# Swapping side chains on a nanobody against a Carboxylicivirga lipocalin

The surface covered by this nanobody lay mostly along the strands of its target, a lipocalin family protein from Carboxylicivirga. Aromatic and aliphatic side chains sat there among glutamates, with a loop and the target's N-terminal stretch close by.

Target sequence, possibly one domain of the protein: MKFRFLLSTLFIVAVLFSSCDKDDDGISVSKDELIGKWALVSATYTVNGVTESETDLNETITFNEDDTYSMSYDGFLEEEGQYSISGNKLTLTIGEGDEMEQGVMTITHFSDNSFTISASESEEFMGETFSVSFTSEYERVID

Starting nanobody: QVQLVESGGGLVQPGRSLRLSCAASGYLRNPILLAWYRQAPGKQRELVASILKSGTAFYADSVKGRFTISRDNGKNTVYLQMNSLKPEDTAVYYCNVMFTDYWGQGTQVTVSS

A model of the two together, with the target as the first chain:
């Protein structure tokens, strides 16, 4: 089975940073708190010390009671998978068997109507260090 | 499915220029970070240049001032303009969605008199 990636700014990066090491700050988020629809309202990227932000994003993520999530862009369903939450770690899983991919993100802020996630990674290529981090803010969609 | 296809490689004399292109197909929509890598025979693959969705670019020291990376988000294409080519630039050049396993097949660049 082929994966379909929604190349949203955050999902691809989050899936690939499964080994992100972040300070735990005592935030604990339950599944019941996370259930619902959330709009991405801010994405900030730092790449080799250069920081850029986007605020004109039209992406949503929905967390369901049955442990599934979906992501929509511009109102169209683009991605589906499974999620789990443990403490401040949100895990997204796409695919099955040998084609399964996972991403782990750290929730650094959570309230009734907003949350913030972050991840970071660095790699070395022939003695050069290339680093990336991101921070994304979501707001609950209230019907 | 995502596919990346490089083109524009060839054999050129030192001091000349080439322009590489990498076209993406599938459900790829404006990746945050695109890169060109190269691999010479018997060497490890190395990062040549990378470019953010905004157009902000980063370069390896060995190519600064000679190479320019650019992208056209409307065409889903990334480019590498290589000027003042040297024999040391001889390699297979690959485009990549950075921090993913999405790689092209590569295009050969050979700089020889």
């Amino acid at each position: 089975m082929k994966f379909r990636f929604l190349l949203s700014t955050l999902f691809i990066v989050a899936v690939l940073f499964s080994s992100c090491d972040k300070d735990d700050d005592g935030i604990s988020v339950s599944k019941d708190e996370l259930i619902g629809k959330w709009a991405l309202v801010s994405a900030t990227y730092t790449v080799n010390g250069v920081t850029e932000s986007e605020t004109d994003l039209n992406e949503t993520i929905t967390f369901n009671e049955d442990d599934t999530y979906s992501m929509s862009y511009d109102g169209f369903l683009e991605e589906e998978g499974q999620y789990s939450i443990s403490g401040n770690k949100l895990t997204l899983t796409i695919g099955e068997g040998d084609e399964m991919e996972q991403g782990v993100m750290t929730i650094t802020h959570f309230s009734d109507n907003s949350f913030t996630i972050s991840a970071s990674e660095s790699e070395e290529f022939m003695g050069e260090t290339f680093s990336v981090s991101f921070t994304s803010e979501y707001e609950r969609v209230i019907d | 499915q995502v596919q990346l296809v490089e083109s524009g490689g060839g054999l050129v004399q030192p001091g000349r220029s080439l322009r590489l292109s990498c076209a993406a197909s599938g459900y790829l929509r404006n990746p945050i970070l695109l890169a060109w890598y190269r691999q010479a025979p018997g060497k490890q693959r190395e990062l040549v240049a990378s470019i953010l969705k905004s157009g902000t670019a980063f370069y390896a020291d060995s190519v600064k001032g000679r190479f320019t990376i650019s992208r056209d988000n409307g065409k889903n294409t990334v480019y590498l303009q290589m000027n003042s080519l040297k024999p040391e630039d001889t390699a297979v050049y690959y485009c990549n969605v950075m921090f993913t396993d999405y790689w092209g097949q590569g295009t050969q660049v050979t700089v020889s008199s």

All structures and outcomes here came from computation, and no affinity was measured. Each variant was built on and compared with the template, meaning the best design up to that point. Numbering runs sequentially along each chain and follows no antibody scheme. Target residues are labelled as such, and all others belong to the nanobody.

## Y27->E

Y27, in CDR1, only grazed target F5. With glutamate in its place, the variant ranked about level with the template and was set aside. E27 lay against target F3 in a shifted pose, apparently trading one marginal contact for another.

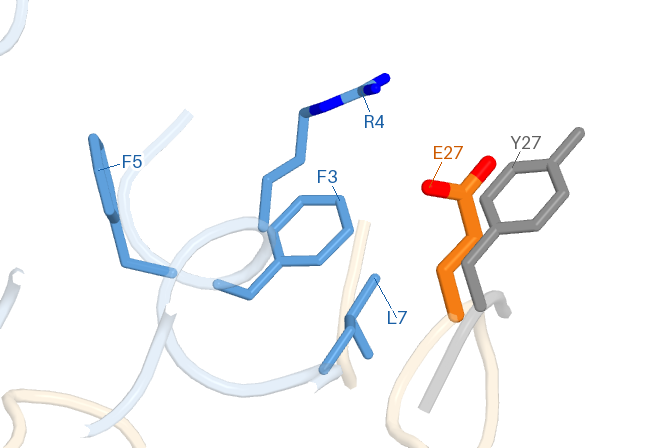
Y27->E near target F3, R4, F5 and L7, with the old side chain gray, the new one orange and target residues blue. Only one of the repeated predictions is pictured each time, with dashes for its possible hydrogen bonds; the description keeps to bonds found in a majority of the models.

## L28->I and D101->N

Neither L28 in CDR1 nor D101 in CDR3 had a steady partner on the target. Swapping both left the modelled interaction essentially unchanged, and the template stayed. I28 found no partner either, while N101 hydrogen-bonded to target E101. The pose moved, separating R29 from target E78 and I32 from target T9, so gains and losses may have cancelled.

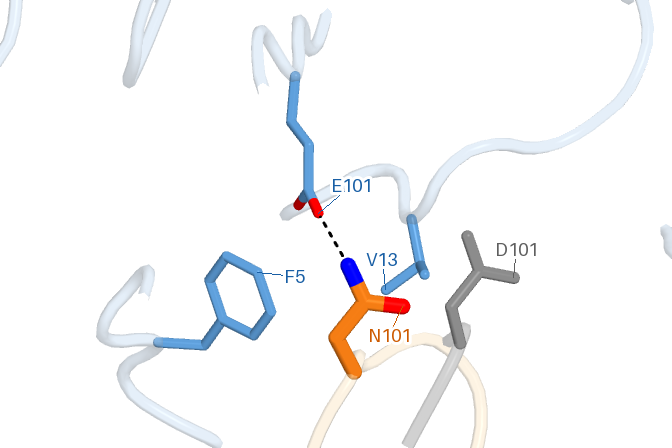
D101->N with target F5, V13 and E101.

## I32->P

I32, in CDR1, rested against target T9 and Y45. Proline was predicted to weaken binding and was rejected. The model could not place this variant reliably. Proline restricts the backbone and has a shorter reach than isoleucine, so it may have bent the loop or uncovered the target's tyrosine.

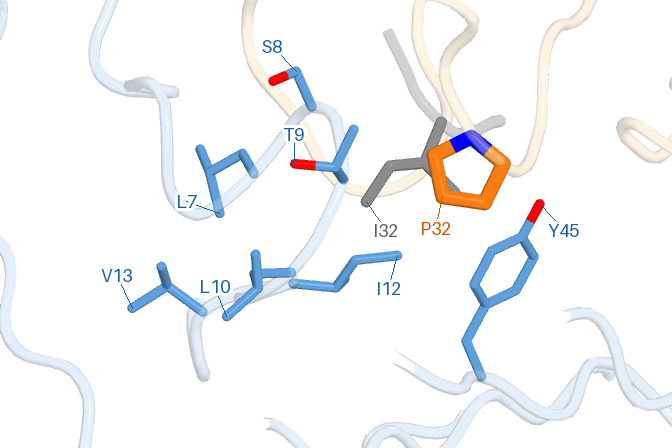
I32->P with target T9, Y45 and their neighbors.

## F58->L

The ring of F58, in CDR2, covered target V47, N48 and V50. The leucine variant ranked worse and was dropped. Its binding position was uncertain, leaving no contacts to compare. Since leucine is also hydrophobic, the shape of the side chain may have mattered in this template.

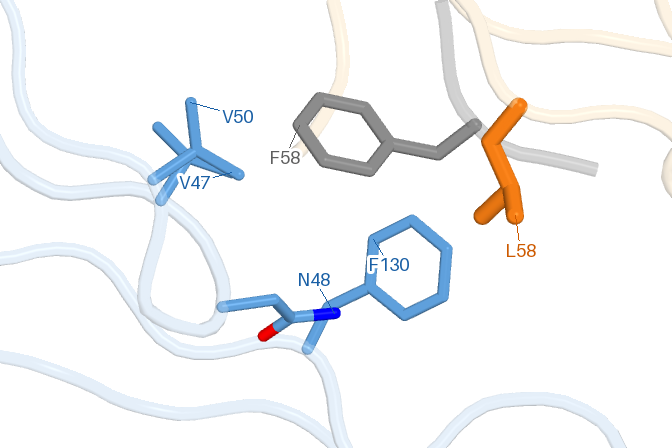
F58->L with target V47, N48, V50 and F130.

## L33->N

L33, in CDR1, touched target V47 and F130. Asparagine made the nanobody less likely to bind, by the model, so leucine stayed. No dependable arrangement of the complex emerged. Asparagine is close to leucine in size, but its amide would probably have found no hydrogen-bond partner among those nonpolar side chains.

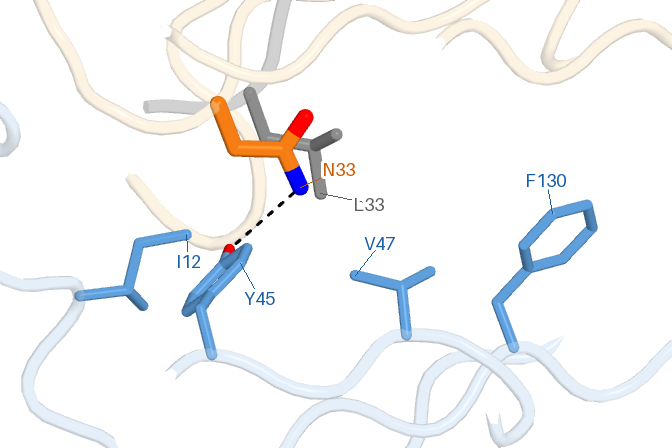
L33->N with target I12, Y45, V47 and F130.

## L52->E and S54->D

In CDR2, L52 leaned on target V47 and E52, and S54 donated a hydrogen bond to that same glutamate. The double swap ranked far worse and was discarded. The model settled on no clear pose. Placing two carboxylates beside a target glutamate probably caused repulsion, although the share of each swap was unknown.

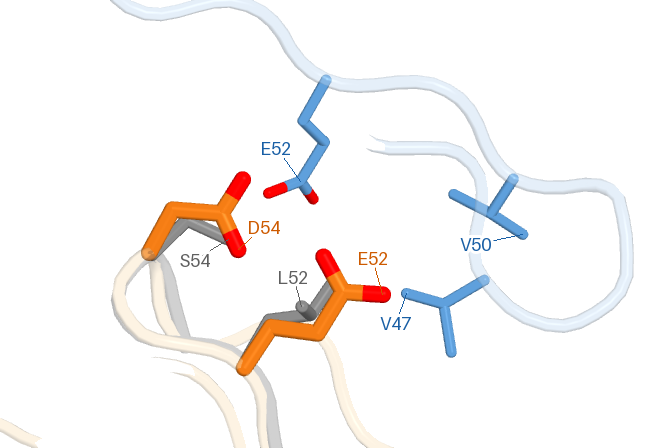
L52->E and S54->D, laid onto the template's pose, with target V47, V50 and E52.

## M98->F

M98, in CDR3, contacted target F130. With phenylalanine the modelled interaction got stronger, and this variant became the template.

F98 reached both target F130 and V132, suggesting that a rigid ring suited this hydrophobic patch. The pose also shifted: L28 met target E78, R29 touched and hydrogen-bonded to target T9, and F99 left target F130. The benefit may therefore have come partly from reseating the whole nanobody.

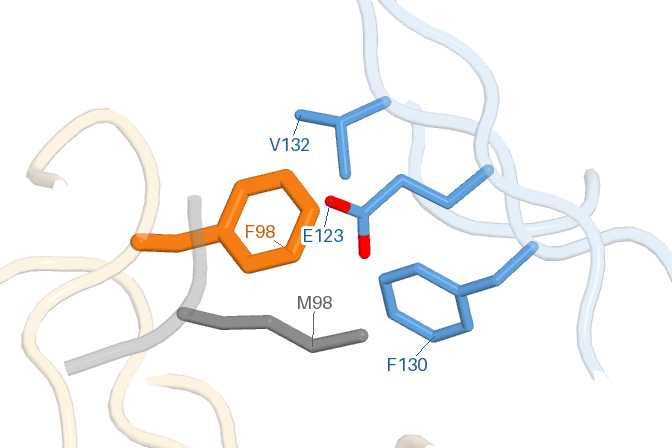
M98->F with target E123, F130 and V132.

## L52->F and S54->L

The template still had L52 against target V47 and E52, with S54 hydrogen-bonded to the glutamate. Together these swaps were predicted to strengthen binding, and both were carried forward.

F52 spread across target Y45, V47, V50 and E52. L54 lay along target E52 and E54 and made a backbone hydrogen bond to the former, as K53 now did too. In the adjusted pose, framework Y37 and R45 reached target M126, while L28, L33 and L47 lost contact with target E78, F130 and F125, respectively. Broader coverage of the strands plausibly explained the gain, but neither swap was tested alone.

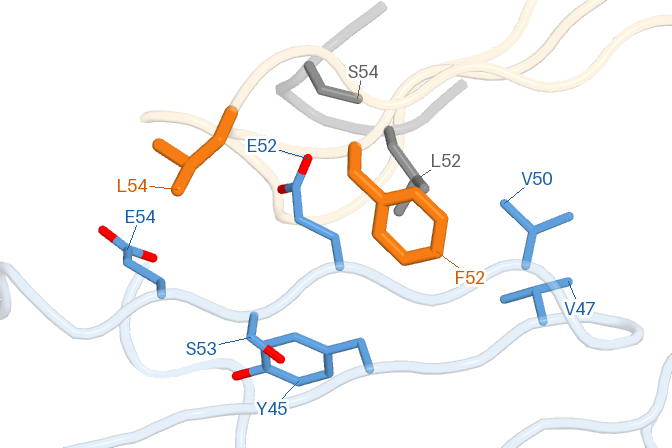
L52->F and S54->L with target Y45, V47, V50, E52, S53 and E54.

## G55->N

G55, in CDR2, made a backbone hydrogen bond to target E52. Asparagine ranked worse and was not kept. The bond survived, but F58 came away from target V47. Glycine tolerates backbone angles that strain other residues, so adding a side chain may have distorted the loop.

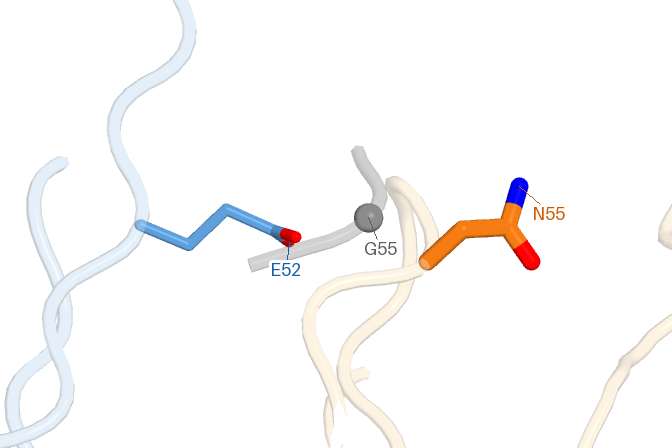
G55->N beside target E52.

## V97->K

V97, in CDR3, just brushed target L6. The modelled interaction got weaker with lysine, and the template was retained. K97 reached target F5 and L33 met target V47, but the pose shifted. L47 lost target F130, T56 its packing against target E52, and F58 target V47. Accommodating the long, charged side chain seemingly cost more than it brought.

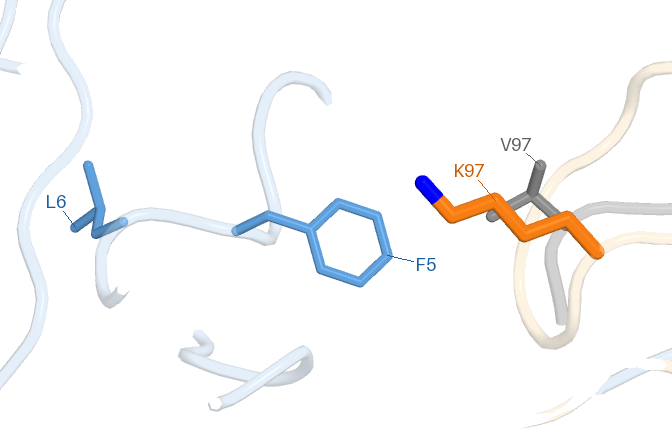
V97->K with target F5 and L6.

## Y27->S

In this template, Y27 made only a glancing contact with target L7. Serine made no appreciable difference to the ranking and was not adopted. S27 had no lasting contact with the target. As with the earlier glutamate, the result suggested that the tyrosine ring contributed little.

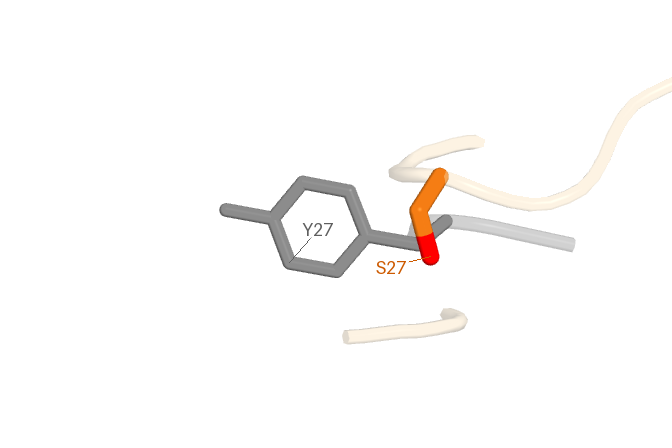
Y27->S, with no target residue near enough to be drawn.

## R29->V

R29, in CDR1, formed a salt bridge with target E78. The valine variant was about as likely to bind, by the model, and the template stood. V29 had no steady partner, so the bridge appeared dispensable. Exposed ion pairs often yield little, because both charges are already well solvated when apart.

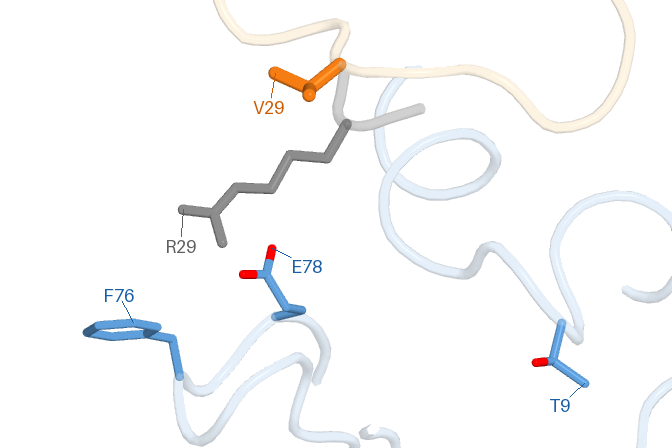
R29->V with target T9, F76 and E78.

## N96->S

N96, in CDR3, sat against target F125. Serine was predicted to weaken binding greatly and was rejected. The shorter S96 scarcely reached the ring. Although L33 gained target V47, L47 lost target F130 and F58 lost target V47 and V50. Asparagine's fit at this spot may have helped seat distant parts of the interface.

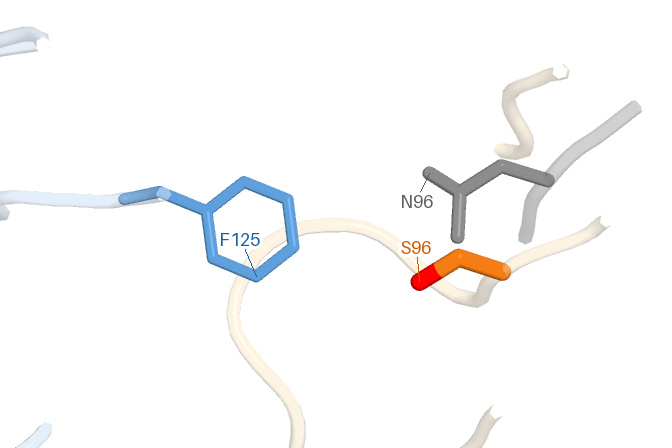
N96->S beside target F125.

## N96->Y and T100->Y

Besides N96 on target F125, this variant altered T100, a CDR3 residue touching target L6. It ranked far worse, and neither tyrosine was kept. Y96 still met target F125, and Y100 touched target L6 and I12. However, the pose moved, parting L47 from target F130, F52 from target Y45 and F58 from target V47. The added bulk may have levered the nanobody out of position, with either swap or both responsible.

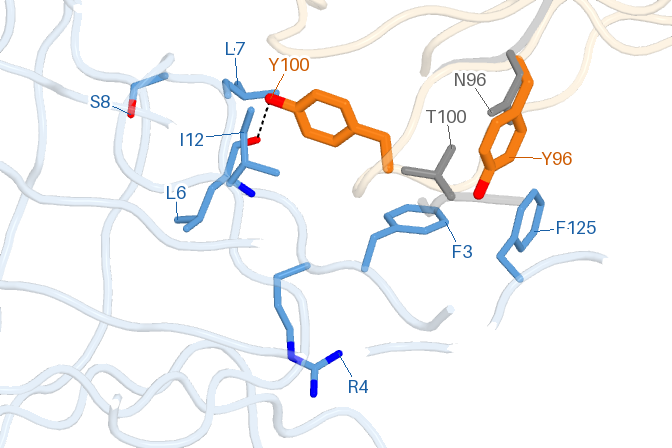
N96->Y and T100->Y with target L6, I12, F125 and nearby residues.

## F99->R

F99, in CDR3, nestled among target V47, E123, F125, F130 and V132. Arginine left the nanobody much less likely to bind, by the model, so phenylalanine remained. The complex could not be modelled with confidence. Despite the nearby glutamate, this site was mostly nonpolar and probably a poor place to bury a charge.

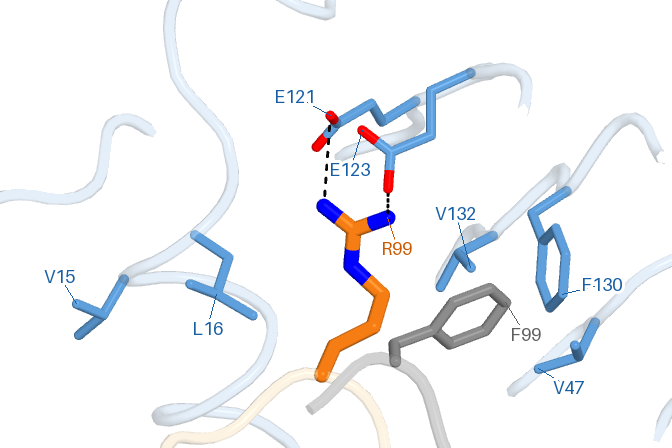
F99->R with target V47, E123, F130, V132 and surrounding residues.

## L54->P

L54 lay along target E52 and E54, with a backbone hydrogen bond to the former. With proline the modelled interaction got much weaker, and the variant was dropped. It yielded no trustworthy pose. Proline lacks an amide hydrogen and constrains the chain, which could have disrupted the backbone bonding between CDR2 and the target strand.

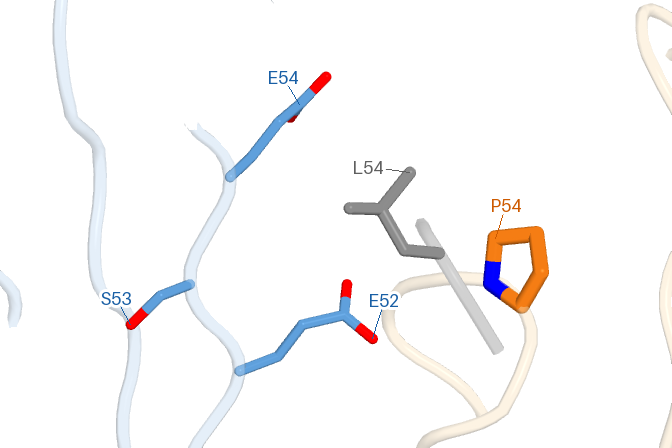
L54->P, laid onto the template's pose, with target E52, S53 and E54.

## L28->R

L28, in CDR1, now touched target L7. The arginine variant ranked better and took over as the template. R28 lay against target F76 and E78 and formed a salt bridge with the glutamate. Its long side chain offered both packing and a complementary charge. That combination may explain why it helped, whereas the earlier isoleucine had reached nothing and R29's bridge had been expendable.

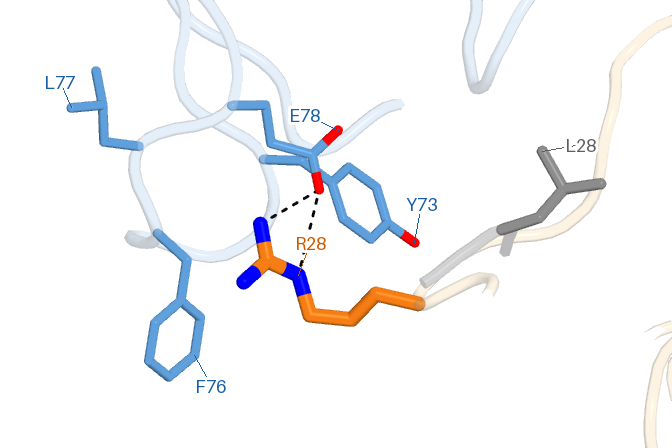
L28->R with target Y73, F76, L77 and E78, the old binder laid onto the new pose.

## F58->T and F98->D

F58 covered target V47 and V50, while F98 contacted target F125 and F130. Replacing both left predicted binding about the same, so the template kept its phenylalanines. T58 held only target V50, D98 touched target L7, and R29 lost its salt bridge to target E78.

The contacts did not explain this tolerance, given the earlier results of F58->L and M98->F. The template had changed since then, and the two swaps could also have masked each other's effects.

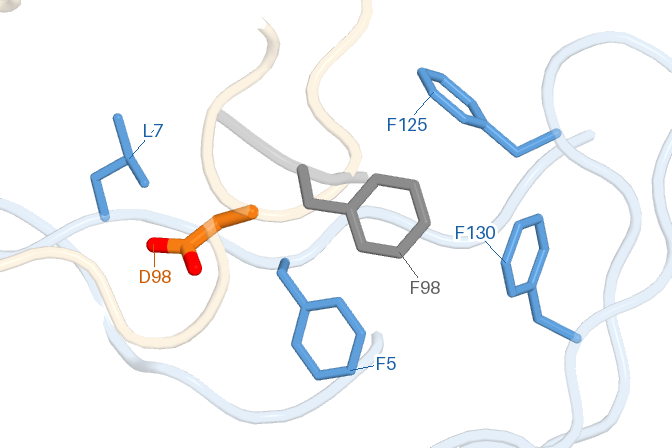
F98->D with target F5, L7, F125 and F130.

## The best design and what this target wants

The best design carried L28->R, L52->F, S54->L and M98->F. It ranked far better than the starting nanobody, and its interface was predicted with confidence.

Its sequence: QVQLVESGGGLVQPGRSLRLSCAASGYRRNPILLAWYRQAPGKQRELVASIFKLGTAFYADSVKGRFTISRDNGKNTVYLQMNSLKPEDTAVYYCNVFFTDYWGQGTQVTVSS

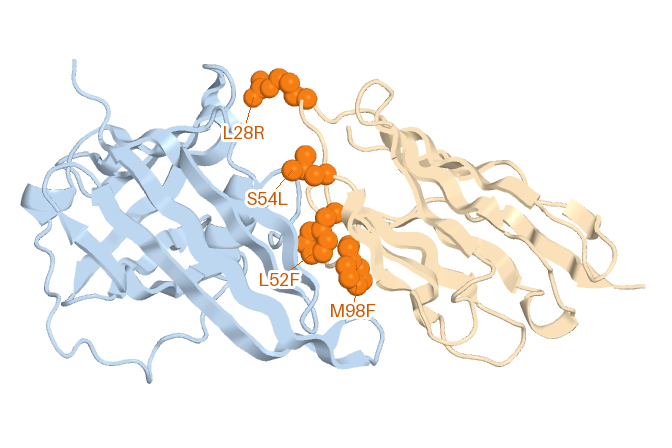
The whole final complex, with the target pale blue, the nanobody pale orange and side chains that differ from the start as orange spheres.

The predictions favored hydrophobic cover for target Y45, V47, V50, F125, F130 and V132. F99 in CDR3 and F52 in CDR2 supplied much of it, joined by I32 and framework L47, while Y37, R45 and W103 met target M126. Leucine was preferred to asparagine at 33, and asparagine to serine at 96. Phenylalanine helped at 98 and beat leucine at 58, though neither ring appeared indispensable later.

Around the target's glutamates, the model favored a CDR2 backbone able to hydrogen-bond to target E52, with glycine at 55 and the F52 and L54 pair. K53 formed a salt bridge with target E54, but was never varied. Arginine suited position 28, where it reached both target F76 and E78. Positions 27 and 29 accepted the swaps tried.

The predictions argued against acids at 52 and 54 together, proline at 32 or 54, positive charge at 97 or 99, and paired tyrosines at 96 and 100. New contacts with the target's N-terminal stretch did not make up for losing hold of its strands.